The target is the protein component of ribonuclease P from an Acidobacteriota bacterium, part of the enzyme that trims precursor tRNA. The site spans helices, strands and a loop, and mixes positively charged side chains with hydrophobic ones. The binder is a nanobody, numbered sequentially along its chain. All structures and outcomes here came from computation, not from experiment.

Target sequence: MPSHRLPPLRRIRRRDEFQHVFDQGRRVHGRYFTLVAAPNGGPSDRLGIVASRKIGGAVTRNRAKRLIREMFRRYTDSSSHPRSSRADIVVIPRAGMTEVAFDELVKDFEGSLGRIVRSSIS

Starting nanobody: DVQLVESGGGSVQAGGSLRLSCAASGKPLSDYTMGWFRQAPGKEREGVAAGNWRRGKTYYADSVKGRFTVSLDNAENTVYLQMNSLKPEDTALYYCAAHDVEGDFWLVIILYDYWGQGTQVTVSS

This is the structural model for those sequences.
Amino acid sequence: MPSHRLPPLRRIRRRDEFQHVFDQGRRVHGRYFTLVAAPNGGPSDRLGIVASRKIGGAVTRNRAKRLIREMFRRYTDSSSHPRSSRADIVVIPRAGMTEVAFDELVKDFEGSLGRIVRSSIS
Amino acid sequence: DVQLVESGGGSVQAGGSLRLSCAASGKPLSDYTMGWFRQAPGKEREGVAAGNWRRGKTYYADSVKGRFTVSLDNAENTVYLQMNSLKPEDTALYYCAAHDVEGDFWLVIILYDYWGQGTQVTVSS
């Protein structure tokens, strides 16, 4: 079986792109994350992560980012969203989330994201 | 954690000046992006000015640009907001706030984790 590759993770990179999401986006406060999302009009959802030093040192912040990227990858792989409803999504991890079981993080992340995206397209 | 305490508010006539102070305990303010926000009665809290002195950068809302100046005194661990040419629309409760997210995120209220209690500024015509 040839190696299975995950799709490339799409990332928000520029400050003005983050600023647009913060200015125009809808917010949902989950148990372990705050999510802000705005429609992007493009072909795919994109992820931005804003991790404060409050959640921990560099190792902890990098772990938070890796967990969030994995959850986003799973979401985009299984998403049935119409192409016109694609969003730029900024995730702000809360302190302590790196100590939480991954399945519980996934439940919270997907529940919160579903609330943002469904509201945007209906 | 850092604790922030504002002072220097008061009443002044239009055209006057005030200097607000935001003193901190716990950690050096030079490690943070510091922001000043304000809230007038019946309005949403809005960003006024911000600074990050490790990066040597400041940012101002258009409504205060040229009139307000933000600065840091490292020795006193205090951030100042110098407000000149004050107008009645500057009347508000002013808050000092801090965040430590890397990047040029100035007046993005959701990113600010640490807040003072606020100091009132009243500008009479």

## Round 1: Leu111Glu

The starting nanobody, the first working design, could not be placed reliably on the target, so its CDR3 residue Leu111 had no known partners. With Leu111Glu, predicted affinity fell. The pose remained uncertain, leaving no contacts to explain why.

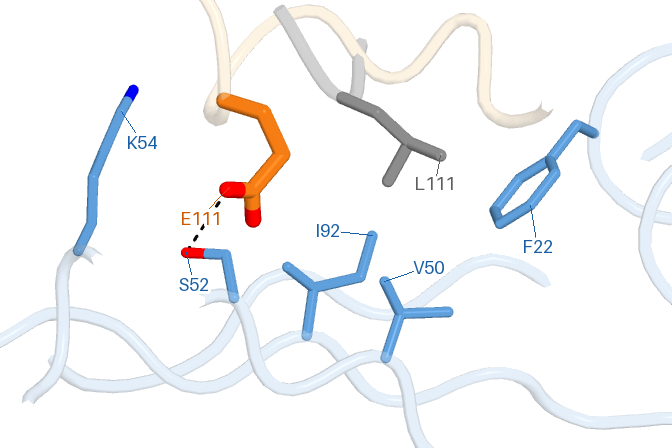
Leu111Glu near target Phe22, Val50 and Ile92, with the old side chain gray, the new one orange and target residues blue. Throughout, dashed lines are the polar contacts of just the one model drawn; a bond that most other predictions lack is treated as absent in the text.

## Round 2: Leu111Arg

Leu111Arg put a positive charge at the same position. Predicted binding was weaker, and again no dependable pose emerged.

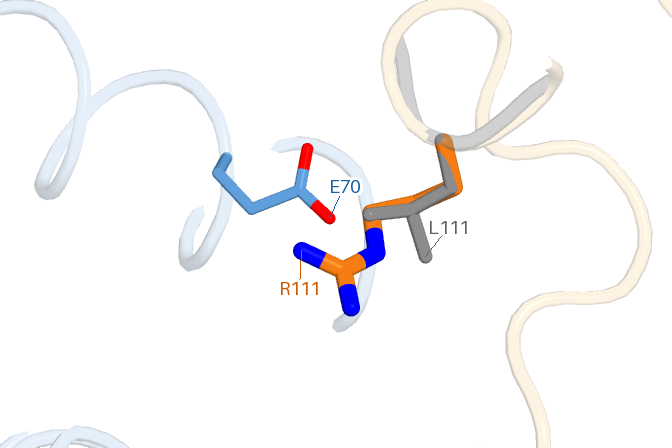
Leu111Arg near target Glu70, with the old binder overlaid on the new pose.

## Round 3: Leu111Trp

Leu111Trp replaced the leucine with a bulky aromatic side chain. The modelled interaction got weaker, with the placement still unresolved.

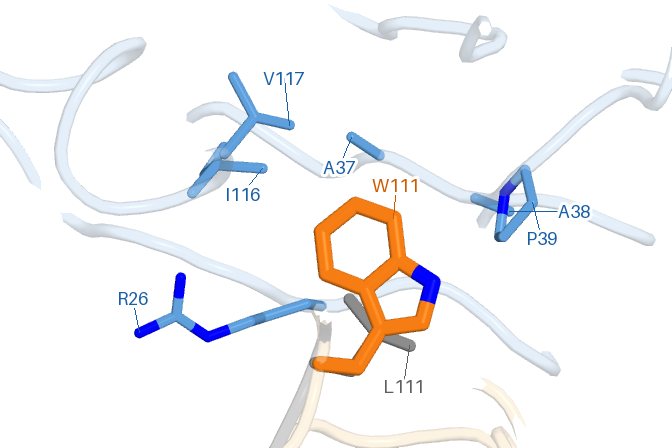
Leu111Trp near target Arg26, Pro39 and Ile116, with the old binder overlaid on the new pose.

## Round 4: Leu111Met

Leu111Met kept the position hydrophobic but made it more flexible. Predicted affinity fell. Without a trustworthy pose, the preference for leucine had no structural explanation.

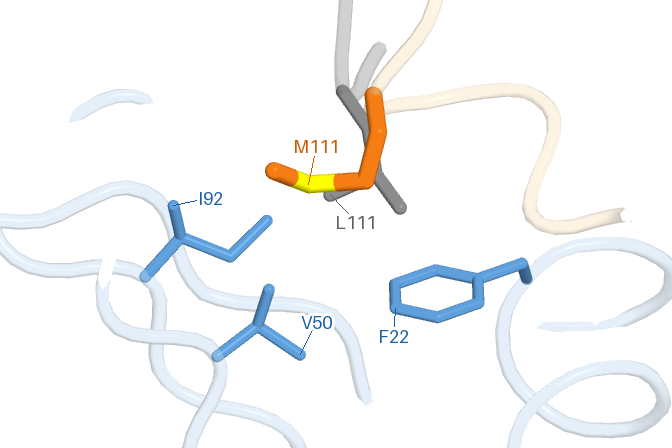
Leu111Met near target Phe22, Val50 and Ile92.

## Round 5: Asp100Gly, Asp104Ala, Leu111Trp

Asp100Gly and Asp104Ala removed negative charges from CDR3, alongside Leu111Trp; none of the old residues had established contacts. This variant was expected to be a weaker binder. Its pose was also uncertain, and the starting sequence remained the working design.

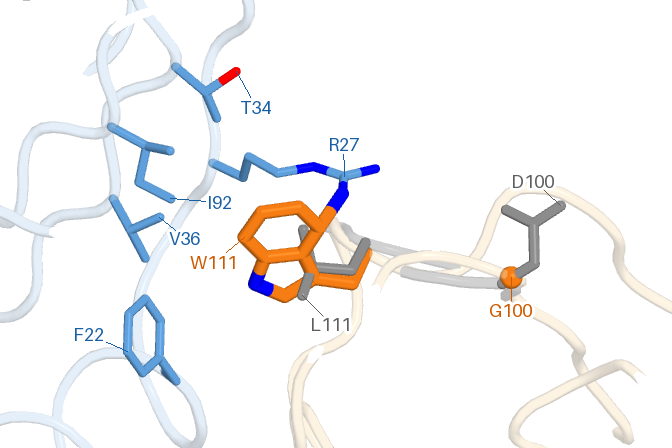
Leu111Trp and Asp100Gly near target Phe22, Arg27 and Ile92, with the old binder overlaid on the new pose.

## Round 6: Asp100Ser, Phe105Tyr, Asp113Glu

Asp100Ser, Phe105Tyr and Asp113Glu altered CDR3 residues whose partners were likewise unknown. Predicted affinity rose sharply, and all three were carried forward.

A well-defined pose now appeared. Ser100 lay against target Arg53 and hydrogen-bonded to its backbone. Tyr105 nestled among target Arg15, Phe18 and Phe22, while Glu113 hydrogen-bonded to target Ser52 and leaned on Lys54. An aromatic ring suits such neighbors, and glutamate reaches farther than aspartate, but no single change could be credited.

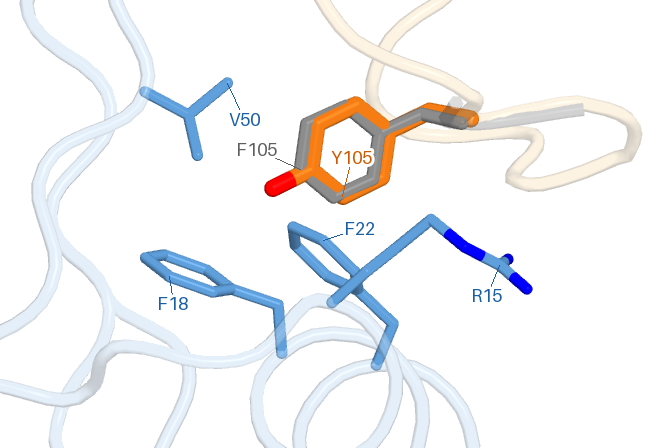
Phe105Tyr with target Arg15, Phe18, Phe22 and Val50.

## Round 7: Asp104Asn

Asp104 in CDR3 rested against target Arg15 and hydrogen-bonded to it through its own backbone. After Asp104Asn, the modelled interface deteriorated. The bond survived but the packing did not, and binder Ile110 lost touch with target Thr34 and Ile92. A negative charge near the arginine probably helped seat the loop.

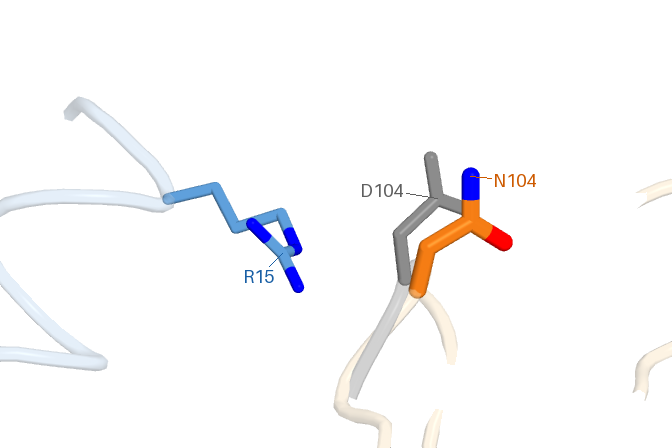
Asp104Asn beside target Arg15.

## Round 8: Tyr105Ser

Tyr105Ser removed the ring that lay against target Arg15, Phe18 and Phe22. Predicted binding was much weaker, and the nanobody could no longer be placed with confidence. Serine was presumably too small and polar to cover this patch.

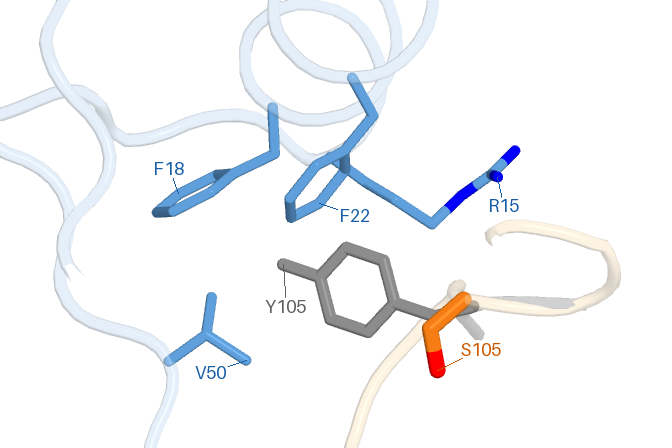
Tyr105Ser overlaid on the earlier pose, with target Arg15, Phe18, Phe22 and Val50.

## Round 9: Val108Pro

Val108 in CDR3 touched target Phe22. With Val108Pro, the modelled interaction got weaker. Proline kept that contact, and binder Glu102 even gained a salt bridge to target Arg61, so the contacts did not explain the loss. Proline may have constrained the loop unfavorably.

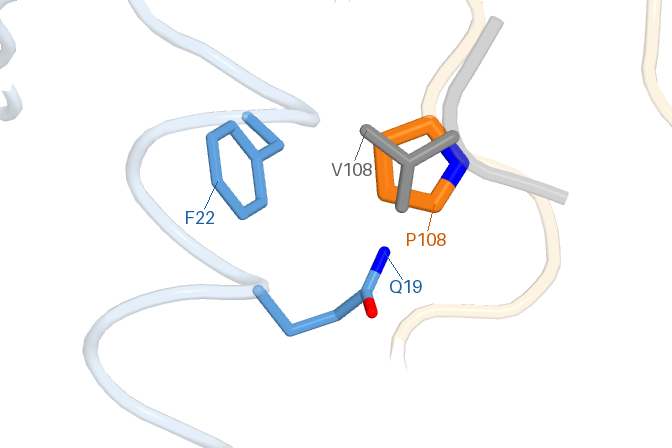
Val108Pro near target Gln19 and Phe22.

## Round 10: Asp31Thr, Trp106His

Asp31Thr changed a CDR1 residue whose backbone hydrogen-bonded to target Arg53, and Trp106His changed a CDR3 residue with no persistent target contact. The modelled interface improved greatly, and this became the working design.

Thr31 kept the backbone bond and also hydrogen-bonded to Arg53 through its side chain. The backbone of His106 bonded to target Gln19, although binder Ile110 lost contact with target Thr34. The smaller histidine may have let the loop settle closer, but either change could have driven the gain.

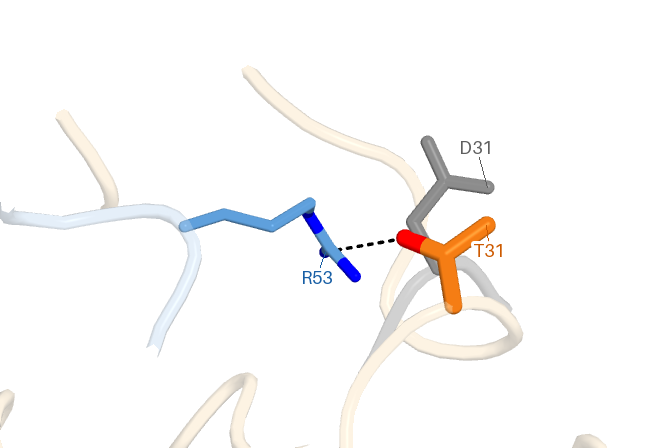
Asp31Thr beside target Arg53.

## Round 11: Tyr32Lys, Ser100Ala

Tyr32 in CDR1 only grazed target Arg53, whereas Ser100 lay against it and bonded to its backbone. With Tyr32Lys and Ser100Ala, predicted affinity fell.

Lys32 found no lasting partner. Ala100 stayed against Arg53, now bonding backbone to backbone. Binder Thr31 lost its side-chain bond, while Glu102 paired with target Arg61. The missing serine hydroxyl or the added positive charge near Arg53 could have been responsible.

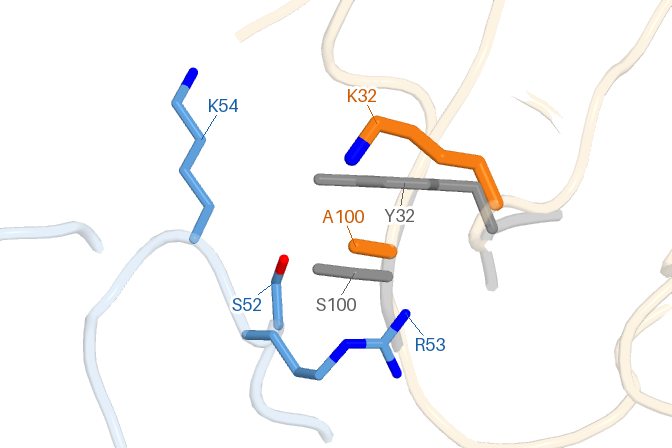
Ser100Ala and Tyr32Lys near target Ser52, Arg53 and Lys54.

## Round 12: Ser100Trp

Ser100Trp put a large ring where serine had met target Arg53. The variant was expected to be a far weaker binder. Trp100 touched target Arg53 and Lys54 and bonded backbone to backbone with Arg53, and the bridge from binder Glu102 to target Arg61 reappeared. However, binder Thr31 lost its hydrogen bonds to Arg53, suggesting that the bulk displaced CDR1.

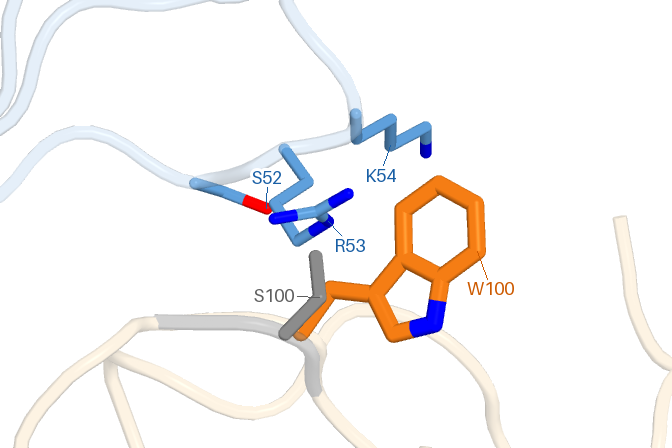
Ser100Trp with target Ser52, Arg53 and Lys54.

## Round 13: Ser100Gln, Ile110Pro, Leu111Arg

Ser100Gln altered the same partner of target Arg53. Ile110Pro and Leu111Arg replaced CDR3 residues that both contacted target Phe22 and Ile92, with Ile110 also reaching Arg27. Predicted affinity fell steeply, and no reliable pose remained. A kink and a charge at a hydrophobic patch were plausible causes, as was the longer side chain at position 100.

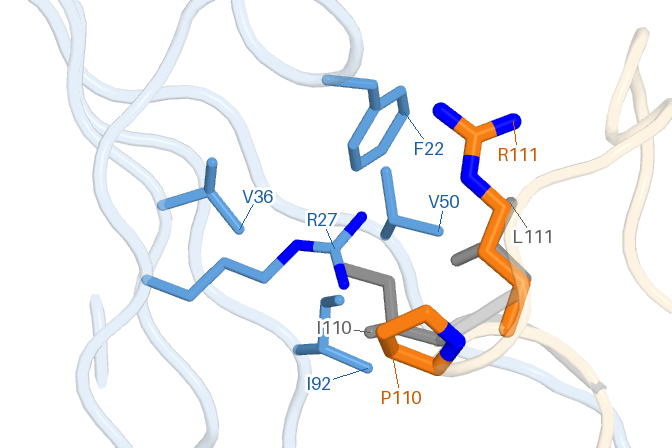
Leu111Arg and Ile110Pro overlaid on the earlier pose, with target Phe22, Arg27 and Ile92.

## Round 14: Thr31Leu, Val108Asn

Thr31 hydrogen-bonded to target Arg53, and Val108 rested on target Phe22. With Thr31Leu and Val108Asn, the modelled interaction got much weaker and the placement became uncertain. Leucine has no hydroxyl to offer, and asparagine is a polar partner for a phenyl ring; either mismatch may have mattered.

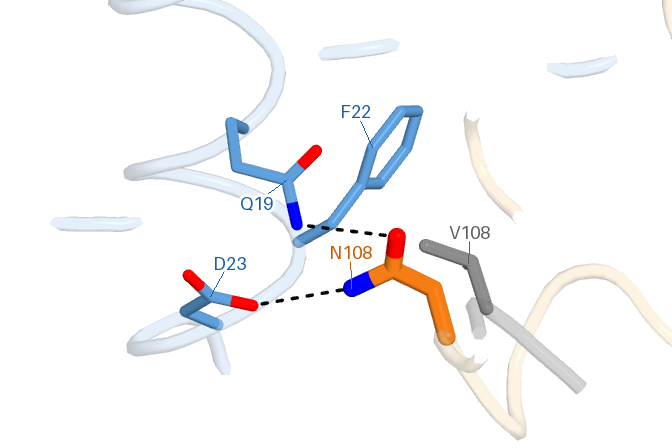
Val108Asn near target Gln19, Phe22 and Asp23.

## Round 15: His106Trp, Ile110Leu

His106Trp restored the original residue where histidine's backbone had bonded to target Gln19. Ile110Leu reshaped the side chain touching target Phe22, Arg27 and Ile92. The modelled interface deteriorated markedly.

Trp106 again lacked a stable contact, and Leu110 kept Arg27 and Ile92 but lost Phe22. Both losses fell on the same helical stretch of the target, and their effects could not be separated.

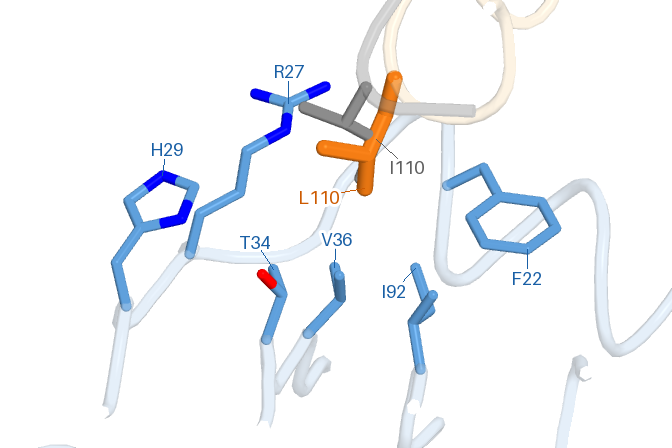
Ile110Leu among target Phe22, Arg27, Thr34, Val36 and Ile92.

## Round 16: His99Asn

His99, near the start of CDR3, had no sustained contact with the target. With His99Asn, predicted binding was stronger, and the change joined the working design.

Asn99 made no steady contact either, but its neighbors gained some. Binder Ser100 and Glu102 formed backbone-to-backbone hydrogen bonds with target Arg53 and Ala51, respectively, and Glu102 made a salt bridge to target Lys65. Binder Thr31 gave up its side-chain bond. The smaller residue probably helped indirectly, letting CDR3 align with the target's loop.

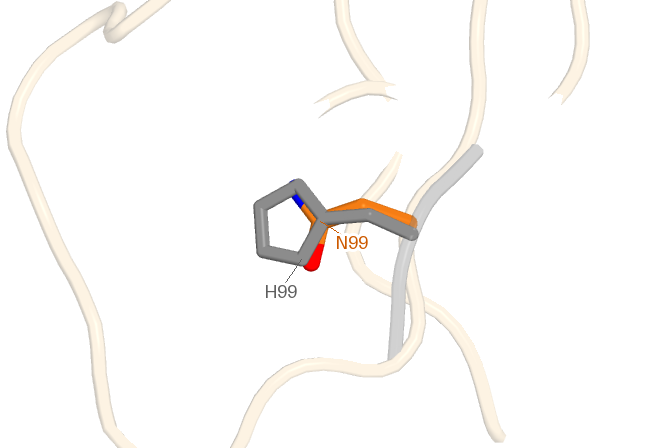
His99Asn, with no target residue close enough to be drawn.

## Round 17: Thr31Gln, Tyr105Ile

Thr31 now bonded to target Arg53 through its backbone alone, and Tyr105 contacted target Arg15, Phe18, Phe22 and Val50. Thr31Gln with Tyr105Ile gave much weaker predicted binding and no dependable pose. Together with round 8, this suggested a need for a ring at position 105, though the glutamine may have contributed.

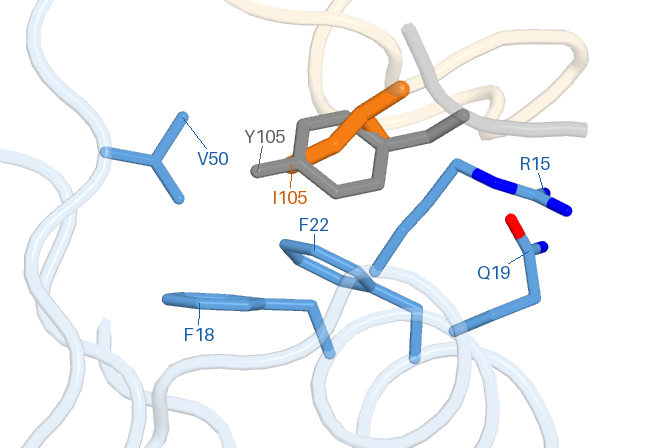
Tyr105Ile near target Arg15, Phe18, Phe22 and Val50.

## Round 18: Val108Thr, Ile109Ala, Glu113Asp

In CDR3, Val108 touched target Phe22, Ile109 brushed Arg27, and Glu113 bonded to Ser52 while lying against Lys54. After Val108Thr, Ile109Ala and Glu113Asp, predicted affinity fell sharply and the pose became unreliable. Reduced hydrophobic surface, a shorter acid, or both may have been responsible.

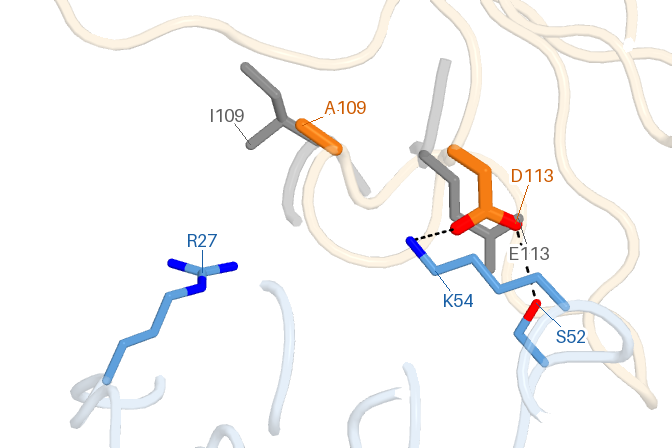
Glu113Asp and Ile109Ala near target Arg27, Ser52 and Lys54.

## What the predictions favor

The best design was that of round 16, carrying Asp31Thr, His99Asn, Asp100Ser, Phe105Tyr, Trp106His and Asp113Glu. It had a confidently modelled interface and was expected to be a far stronger binder than the start.

Final nanobody: DVQLVESGGGSVQAGGSLRLSCAASGKPLSTYTMGWFRQAPGKEREGVAAGNWRRGKTYYADSVKGRFTVSLDNAENTVYLQMNSLKPEDTALYYCAANSVEGDYHLVIILYEYWGQGTQVTVSS

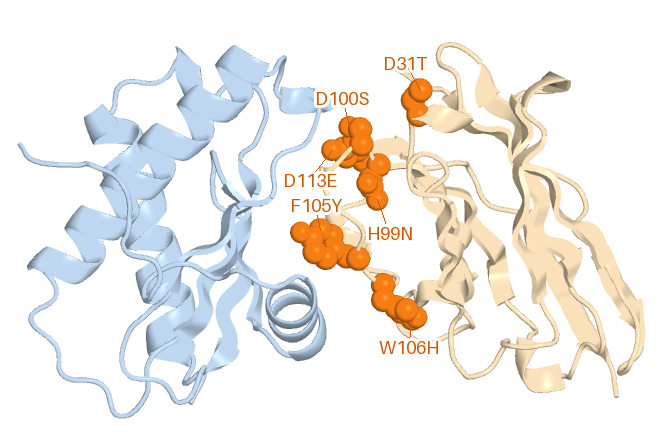
The final complex, with the target pale blue, the binder pale orange and the changed side chains as orange spheres.

CDR3 carried most of the interface. Against the hydrophobic patch around target Phe22, the predictions favored tyrosine at binder position 105 and branched aliphatic residues at Val108, Ile110 and Leu111. Nearby, they favored Asp104 beside target Arg15 and His106 beside Gln19.

Along the target loop and helix from Ala51 to Lys54, they favored small polar residues at binder positions 31 and 100, supported by Asn99, and the reach of Glu113. Binder Val101 and Tyr114 added packing, while Glu102 paired with target Lys65. Several of these preferences rested only on combined changes.

The predictions argued against bulk at position 100, losing the ring at 105, neutralizing Asp104, and placing proline or polar side chains against the hydrophobic patch. An added salt bridge was not enough, since the one to target Arg61 appeared only in variants with weaker predicted binding.